# Nanobody mutations at the surface of a cytochrome c7-like domain

A phenylalanine, lodged between the cysteines of a Cys-x-x-Cys-His motif, is the most distinctive residue of the site examined here. The target is a cytochrome c7-like domain-containing protein from an Acidobacteriota bacterium, and the sequence may represent just one of its domains.

Target sequence: MHLPQAWTFAPLCISLAGLLFAQACARRDVAQPIAFPHRVHAEKKIRCTFCHAGAERNSQATLPSVTLCMSCHSVVKADAPEIVKVKSYLDSKTEIPWRRIYRLDPEAEVFFNHHRHAAAAVPCATCHGDVASRDVLVREVNLEMGFCVRCHRAAQAKFRDARLASDCATCHR

Starting nanobody (VHH): EVQLVESGGGLVQTGDSLRLSCAASGSISSINSMAWFRQAPGKQRELVARVINDDFTIYADFAKVRFTISRDTAKQTVYLQMSSLRPEDTAVYYCAVTEGRPEYWGQGTQVTVSS

Backbone model:
Amino acid sequence: MHLPQAWTFAPLCISLAGLLFAQACARRDVAQPIAFPHRVHAEKKIRCTFCHAGAERNSQATLPSVTLCMSCHSVVKADAPEIVKVKSYLDSKTEIPWRRIYRLDPEAEVFFNHHRHAAAAVPCATCHGDVASRDVLVREVNLEMGFCVRCHRAAQAKFRDARLASDCATCHR
Amino acid sequence: EVQLVESGGGLVQTGDSLRLSCAASGSISSINSMAWFRQAPGKQRELVARVINDDFTIYADFAKVRFTISRDTAKQTVYLQMSSLRPEDTAVYYCAVTEGRPEYWGQGTQVTVSS
Repeated sequence: MHLPQAWTFAPLCISLAGLLFAQACARRDVAQPIAFPHRVHAEKKIRCTFCHAGAERNSQATLPSVTLCMSCHSVVKADAPEIVKVKSYLDSKTEIPWRRIYRLDPEAEVFFNHHRHAAAAVPCATCHGDVASRDVLVREVNLEMGFCVRCHRAAQAKFRDARLASDCATCHR
Repeated sequence: EVQLVESGGGLVQTGDSLRLSCAASGSISSINSMAWFRQAPGKQRELVARVINDDFTIYADFAKVRFTISRDTAKQTVYLQMSSLRPEDTAVYYCAVTEGRPEYWGQGTQVTVSS
């Protein structure tokens, strides 16, 4: 009599618990004061620089004011719960306290300039990920020193002097 | 700095049509939106219509049927085609442009609709 080898599935619950725990540890959600879906605004073909006006002109890409939000939302979905919250910031003359998802460590002493990267036609998604498809933003790209240096070395020809692409003073002054 | 030149206002009869124009000039790198506002005597200024970028349009409820906003990006000019005008449309109409911050305003053009 040959006894069939029985495969036991007894560890299935442990494996599922491990997967859920690992998935929870990998989450990078940041709760925002307003649930702002970039996807919906991108589907309307609203340019990034309509809200982030500093990205083409300044070193900082700036955040939109509540006044800018209400320039449309005074007549578009004005009674939606999230728009009522945006209006409350306008009425109280306060700005939305957005949590910053992308920020360089101030101790790194890096002087970043959005204007120069915009002028070089670097896509926003290269540094920020696929923001246009997101309902909730997370940090999708690790902007460590190696990220910058790798891109600068590949783009040496865009520099006035190719040696400047990875020169310490280019970023750190 | 952006300069705005408005034209096309005037006195018209009930049921007439009128086309307002506003040309933007000066230090213009990227105009993100152009809009028309109006202010009747004793009332607050109110949005009539806005165009974002080239073709995304927003209208106040009173304007949705009778008014059309459009933009000529090459000329940096915004138009307001107003049809079936009524005495309650009598107001000063202001052009506004947004290039980020701040918002720039024209001096306004008077529209008067007589019965």

All structures and binding outcomes below come from computation, not experiment. Residues are numbered sequentially along each chain, not by an antibody scheme. Each trial mutates the reference, the best design up to that point, and is compared with it. The first reference is the starting nanobody, for which no reliable binding pose is predicted.

## Trial 1: S30D, F56K and I58F

With S30D in CDR1 and F56K and I58F in CDR2, the nanobody underperforms in silico. The mutations add two charges and shift an aromatic ring along CDR2. Neither design settles into a dependable pose, so contacts cannot explain the difference. The starting sequence remains the reference.

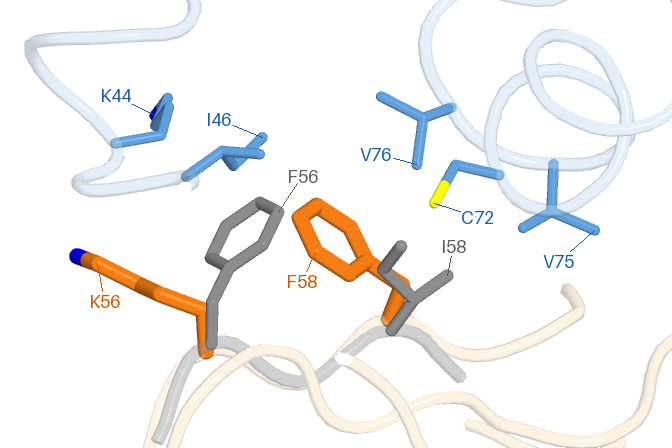
F56K and I58F, with old side chains in gray, new ones in orange, and target Lys44, Ile46, Cys72, Val75 and Val76 in blue. Dashes in these pictures mark polar contacts in a single prediction; the text goes by what most predictions agree on, which may be fewer bonds.

## Trial 2: S30T and R101Q

Pairing S30T in CDR1 with R101Q in CDR3 ranks higher and becomes the reference. A credible pose now appears, with binder Thr30 resting against target Arg47 and binder Gln101 grazing target Leu63, Pro64, Ser65 and Leu68. Removing a positive charge may ease the approach to a site bearing lysines and arginines, but the two mutations cannot be credited separately.

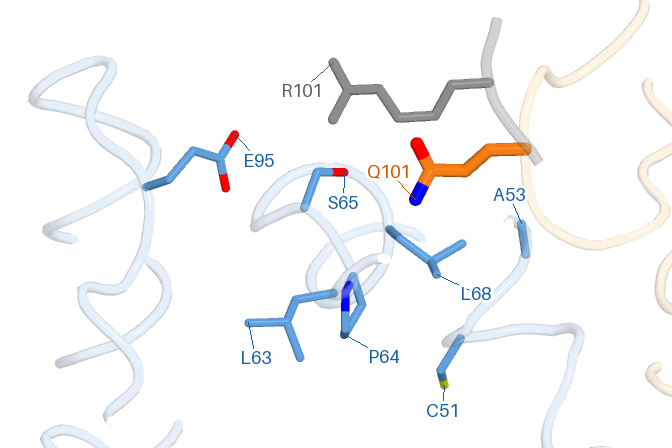
R101Q near target Leu63, Pro64, Ser65 and Leu68.

## Trial 3: Q101M

Q101M, in CDR3, leaves the ranking essentially unchanged. Where glutamine only brushes the surface, the more hydrophobic methionine packs against target Thr67 and Leu68. The closer contact brings no evident predicted benefit, and the reference keeps Gln101.

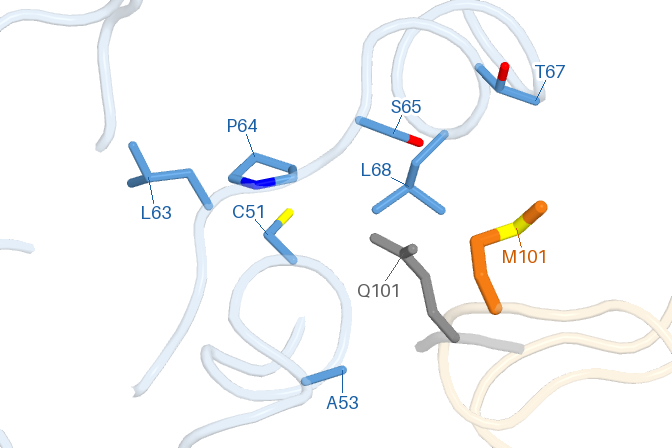
Q101M beside target Ser65, Thr67 and Leu68.

## Trial 4: N53Q

The CDR2 mutation N53Q is predicted to stabilize the complex. Binder Asn53 hydrogen-bonds to the backbone of target Lys45 and to Arg47, against which it also packs. Glutamine, one methylene longer, bonds to the backbone of both residues and extends its packing to target Ile46. Binder Ile52 also gains contact with target Phe50, although binder Asn32 loses a hydrogen bond to Arg47. The extra reach plausibly fits the amide better to this target loop. Gln53 is carried forward.

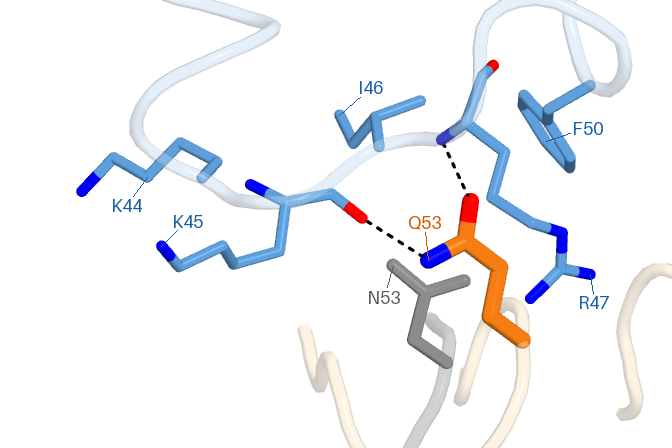
N53Q at the target loop of Lys45, Ile46 and Arg47.

## Trial 5: T30Y, D54E and E99R

The modelled interaction gets stronger with T30Y in CDR1, D54E in CDR2 and E99R in CDR3. Binder Asp54 has no persistent partner, whereas the longer Glu54 forms a salt bridge with target Arg47. Tyr30 lies against target Arg57, which threonine only skims, and binder Phe56 gains packing on target Ile46. Position 99 makes no stable contact before or after. The salt bridge is an attractive explanation, though it is not isolated here. All three mutations enter the reference.

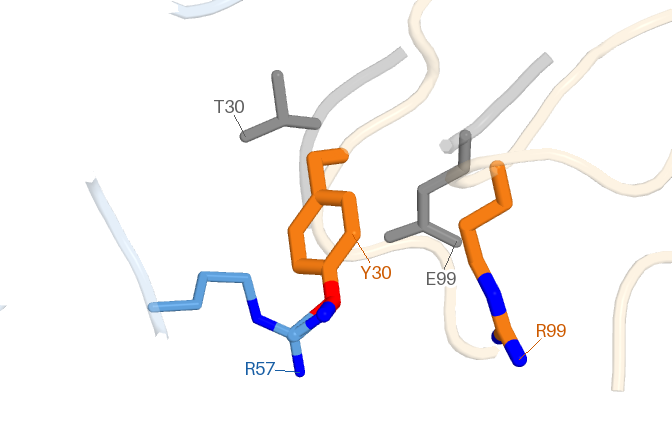
T30Y and E99R, shown with target Arg57.

## Trial 6: Q53G and Q101R

Combining Q53G in CDR2 with Q101R in CDR3 ranks far lower, and the pose becomes unreliable. Glycine removes the side chain that engages target Lys45, Ile46 and Arg47, while arginine restores a positive charge at a position now without a lasting target contact. The loss of Gln53 seems the likelier cause, but either may contribute. Neither is kept.

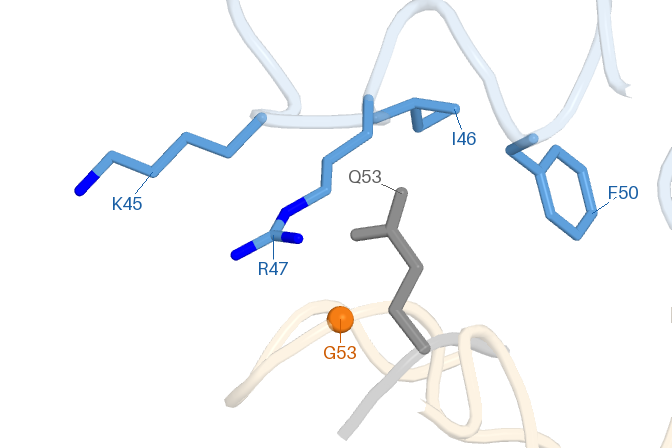
Q53G opposite target Lys45, Ile46, Arg47 and Phe50.

## Trial 7: Q101H

Q101H performs about as well in silico as the reference. Neither glutamine nor histidine at this CDR3 position holds a contact with the target. Together with the methionine result, this suggests a tolerant, peripheral position. Gln101 stays.

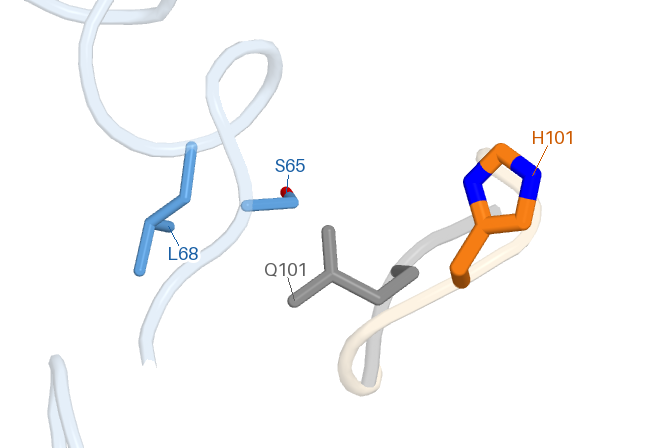
Q101H with target Ser65 and Leu68.

## Trial 8: N32P, F56I and G100V

A variant carrying N32P in CDR1, F56I in CDR2 and G100V in CDR3 outperforms the reference in silico and replaces it. Pro32 packs against target Phe50, as asparagine does. Ile56 keeps phenylalanine's contact with target Ile46 but not that with Lys44, and position 100 remains without a stable partner. Binder Tyr30 also loses its packing on target Arg57, and binder Ile58 its packing on target Val75.

These contacts do not explain the gain. Introducing proline and replacing glycine could both stiffen the loops, but that is conjecture.

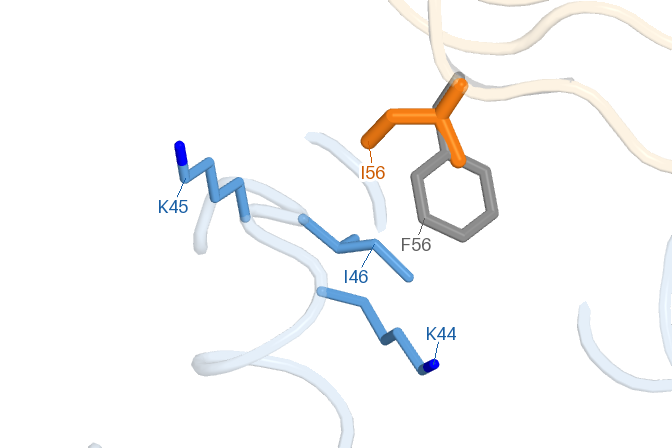
F56I beside target Lys44, Lys45 and Ile46.

## Trial 9: Q53N

Returning CDR2 position 53 to asparagine, Q53N, is predicted to destabilize the complex severely. Glutamine's hydrogen bonds to the backbone of target Lys45 and Arg47, and its packing on Ile46 and Arg47, give way to a model with no trustworthy pose. Since the amide is retained and nothing else is mutated, side-chain length appears critical in this background. The reference is unchanged.

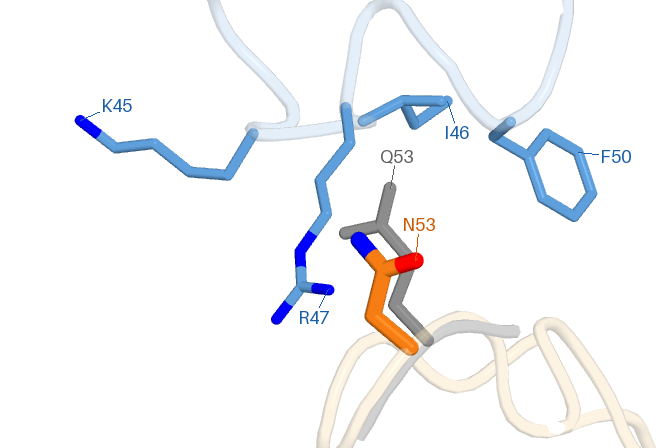
Q53N facing target Lys45, Ile46, Arg47 and Phe50.

## Trial 10: Q53P and I58L

Two CDR2 mutations, Q53P and I58L, together make the modelled interaction much weaker. Proline cannot donate hydrogen bonds, and it packs on target Phe50 instead of the Lys45 to Arg47 loop. Leu58 retains isoleucine's contact with target Cys72 but loses Val76. Binder Pro32 parts from Phe50, and binder Ile52 from Ile46. New packing by binder Glu54 on Arg47 and binder Val100 on target Thr67 apparently fails to compensate, and the pair is discarded.

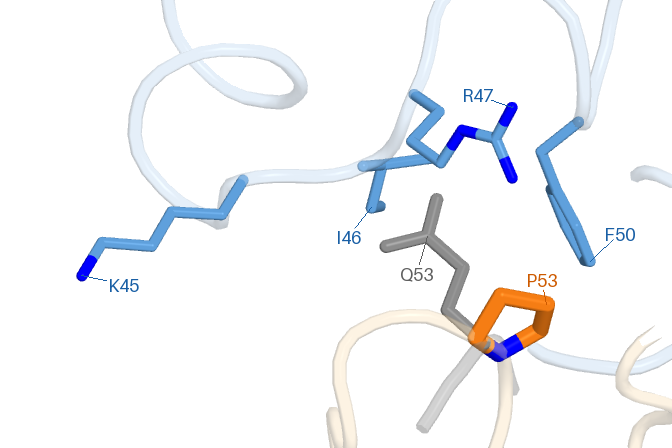
Q53P with target Lys45, Ile46, Arg47 and Phe50.

## Trial 11: Q53N, I56F and P102R

The set of Q53N and I56F in CDR2 with P102R in CDR3 underperforms by a wide margin in silico. Asn53 still packs on target Arg47 but lacks glutamine's backbone hydrogen bonds and Ile46 contact. Phe56 reaches target Lys44 as well as Ile46, while position 102 has no lasting contact as proline or arginine. Binder Ser33 gains packing on target Phe50, and binder Gln101 a hydrogen bond to the backbone of target Leu63. Given trial 9, Q53N alone could account for the decline. None is retained.

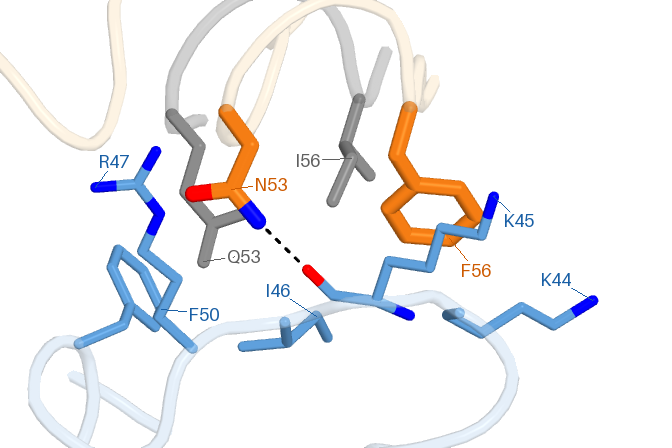
Q53N and I56F along target Lys44, Lys45, Ile46 and Arg47.

## Trial 12: I56T

On its own, the CDR2 mutation I56T ranks much lower. Threonine exchanges isoleucine's packing on target Ile46 for hydrogen bonds to the backbone of target Lys44 and Lys45. Binder Ala60 gains contact with target Val75, but binder Gln53 loses both its bond to Lys45 and its packing on Ile46. The new hydroxyl may compete with Gln53 for the loop backbone while leaving a hydrophobic side chain less well covered. Ile56 stays.

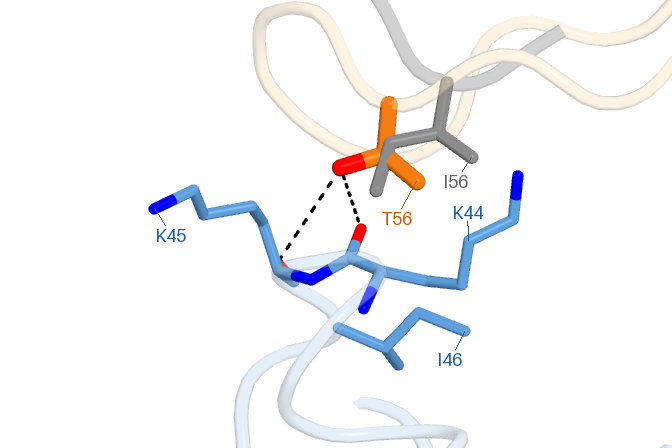
I56T next to target Lys44, Lys45 and Ile46.

## Trial 13: Y30Q and S33I

Y30Q and S33I, both in CDR1, are predicted to destabilize the complex greatly. Position 30 trades a glancing contact with target Arg47 for an equally faint one with target Arg57. Ile33 packs against target Phe50, which serine scarcely reaches. That pairing looks chemically favorable, so the contacts leave the decline unexplained. Crowding by isoleucine and loss of the tyrosine ring are both possibilities. The reference stands.

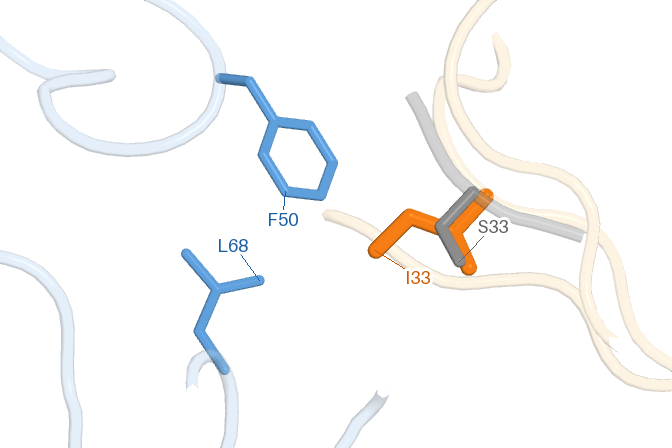
S33I near target Phe50 and Leu68.

## Trial 14: Y30G, Q53F and R99Y

With Y30G in CDR1, Q53F in CDR2 and R99Y in CDR3, the design ranks far lower and has no dependable pose. In the reference, Tyr30 only grazes target Arg47 and Arg99 has no stable partner, whereas Gln53 bonds to the target backbone. A phenyl ring cannot make those bonds, so Q53F is the leading suspect, though it is not tested alone. All three are dropped.

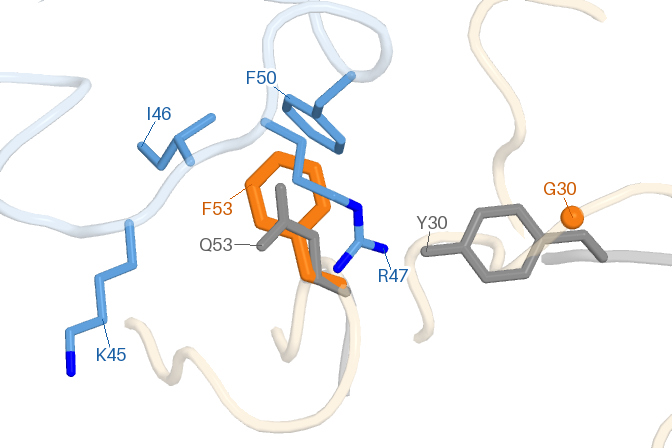
Q53F and Y30G, laid onto the earlier design's pose, with target Lys45, Ile46, Arg47 and Phe50.

## Trial 15: P32D and Q53N

The modelled interaction weakens sharply under P32D in CDR1 and Q53N in CDR2. Asp32 preserves proline's packing on target Phe50 and adds a salt bridge with target Arg47. Asn53 keeps the bond to the Lys45 backbone and the packing on Arg47, but loses the bond to the Arg47 backbone. Both it and binder Ile52 lose contact with target Ile46. The added charge pair evidently cannot make up for the shorter amide, and neither mutation is adopted.

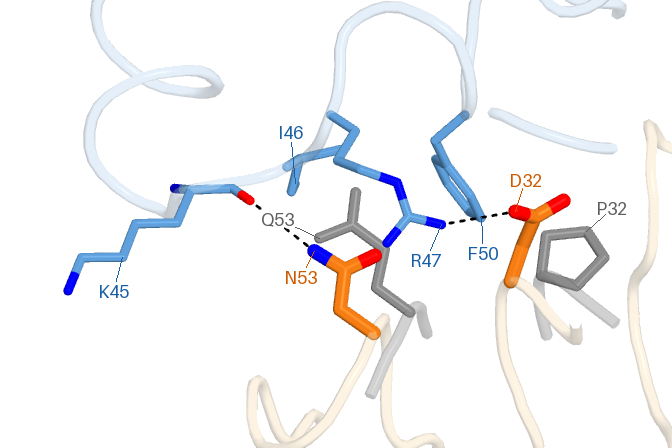
Q53N and P32D around target Lys45, Ile46, Arg47 and Phe50.

## Trial 16: Q53N and I56F

Restoring two starting CDR2 residues through Q53N and I56F underperforms heavily in silico. Asn53 bonds to the target Lys45 backbone and packs on Arg47, but again misses Ile46 and the Arg47 backbone. Phe56 adds target Lys44 to its Ile46 contact. Binder Tyr30 gains packing on Arg47, while binder Arg50 loses packing on target Ser71. The decline seen in trial 11 therefore does not require P102R. The reference is retained.

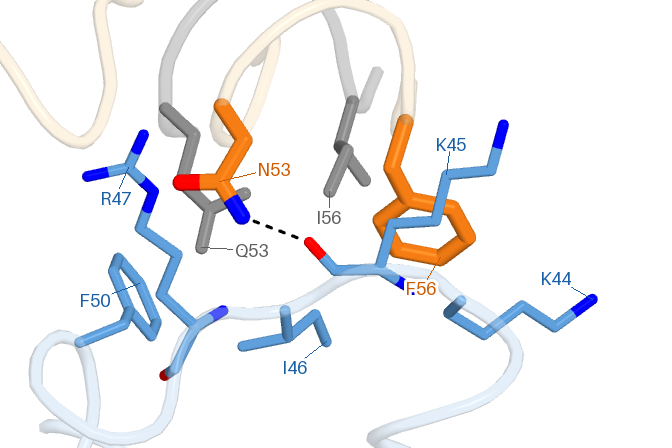
Q53N and I56F with target Lys44, Lys45, Ile46, Arg47 and Phe50.

## Trial 17: E54H and I58Y

E54H and I58Y, both in CDR2, rank far below the reference and yield no reliable pose. Histidine lacks the negative charge that pairs Glu54 with target Arg47. Tyrosine is bulkier and more polar than Ile58, which fits against target Cys72 and Val76. Either could be responsible, and neither is carried forward.

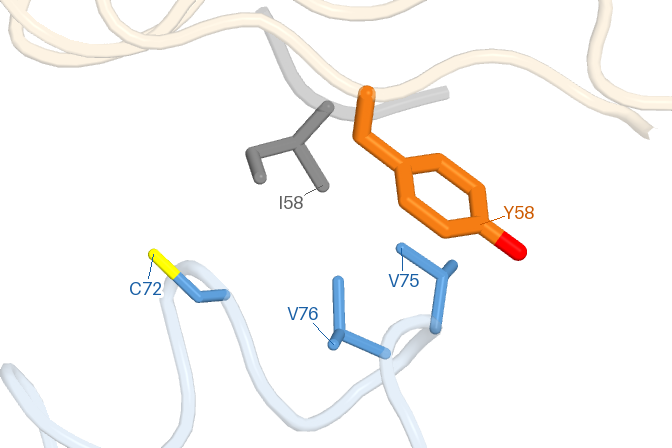
I58Y beside target Cys72, Val75 and Val76.

## The final design

The best design overall is that of trial 8. It ranks far higher than the start and has a confidently predicted interface. Relative to the starting nanobody it carries S30Y, N32P, N53Q, D54E, F56I, E99R, G100V and R101Q.

Final sequence: EVQLVESGGGLVQTGDSLRLSCAASGSISYIPSMAWFRQAPGKQRELVARVIQEDITIYADFAKVRFTISRDTAKQTVYLQMSSLRPEDTAVYYCAVTRVQPEYWGQGTQVTVSS

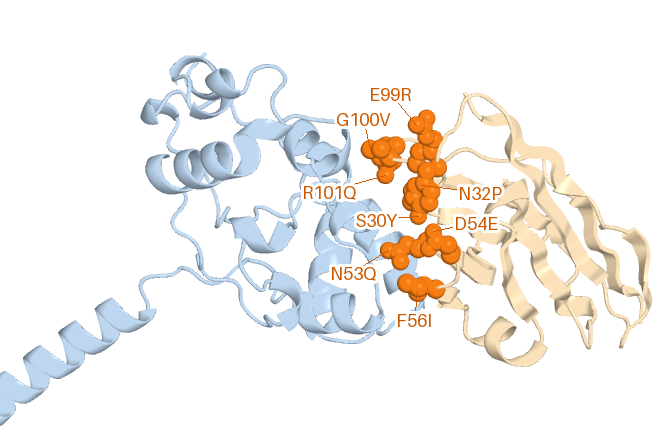
The whole final complex, with the target in pale blue, the binder in pale orange and side chains that differ from the start as orange spheres.

## What this target wants from a binder

The predictions favor an interface carried by CDR2. The clearest preference is glutamine at binder position 53, long enough to bond to the backbone of target Lys45 and Arg47 while packing on Ile46 and Arg47. Beside it, a hydrophobic residue at position 56 covers Ile46, with isoleucine in the best design. Glutamate at position 54 pairs with Arg47, although its contribution is never isolated.

Nonpolar packing completes the modelled interface. Binder Ile52 meets target Ile46, Phe50 and Cys72, binder Ile58 meets target Cys72 and Val76, and binder Pro32 rests on Phe50. Two residues that are never mutated also take part: framework Leu47 packs on target Val75, and binder Arg50 packs on target Ser71 and bonds to its backbone. CDR3 contributes little direct contact, and position 101 tolerates glutamine, methionine or histidine.

The predictions argue most directly against shortening Gln53 to asparagine or placing threonine at position 56. Glycine, proline or phenylalanine at 53, leucine or aromatic residues at 58, histidine at 54 and isoleucine at 33 also occur in lower-ranking designs, but only alongside other mutations. An extra hydrogen bond or salt bridge is not favored when it comes at the expense of the fit of Gln53 to the target loop.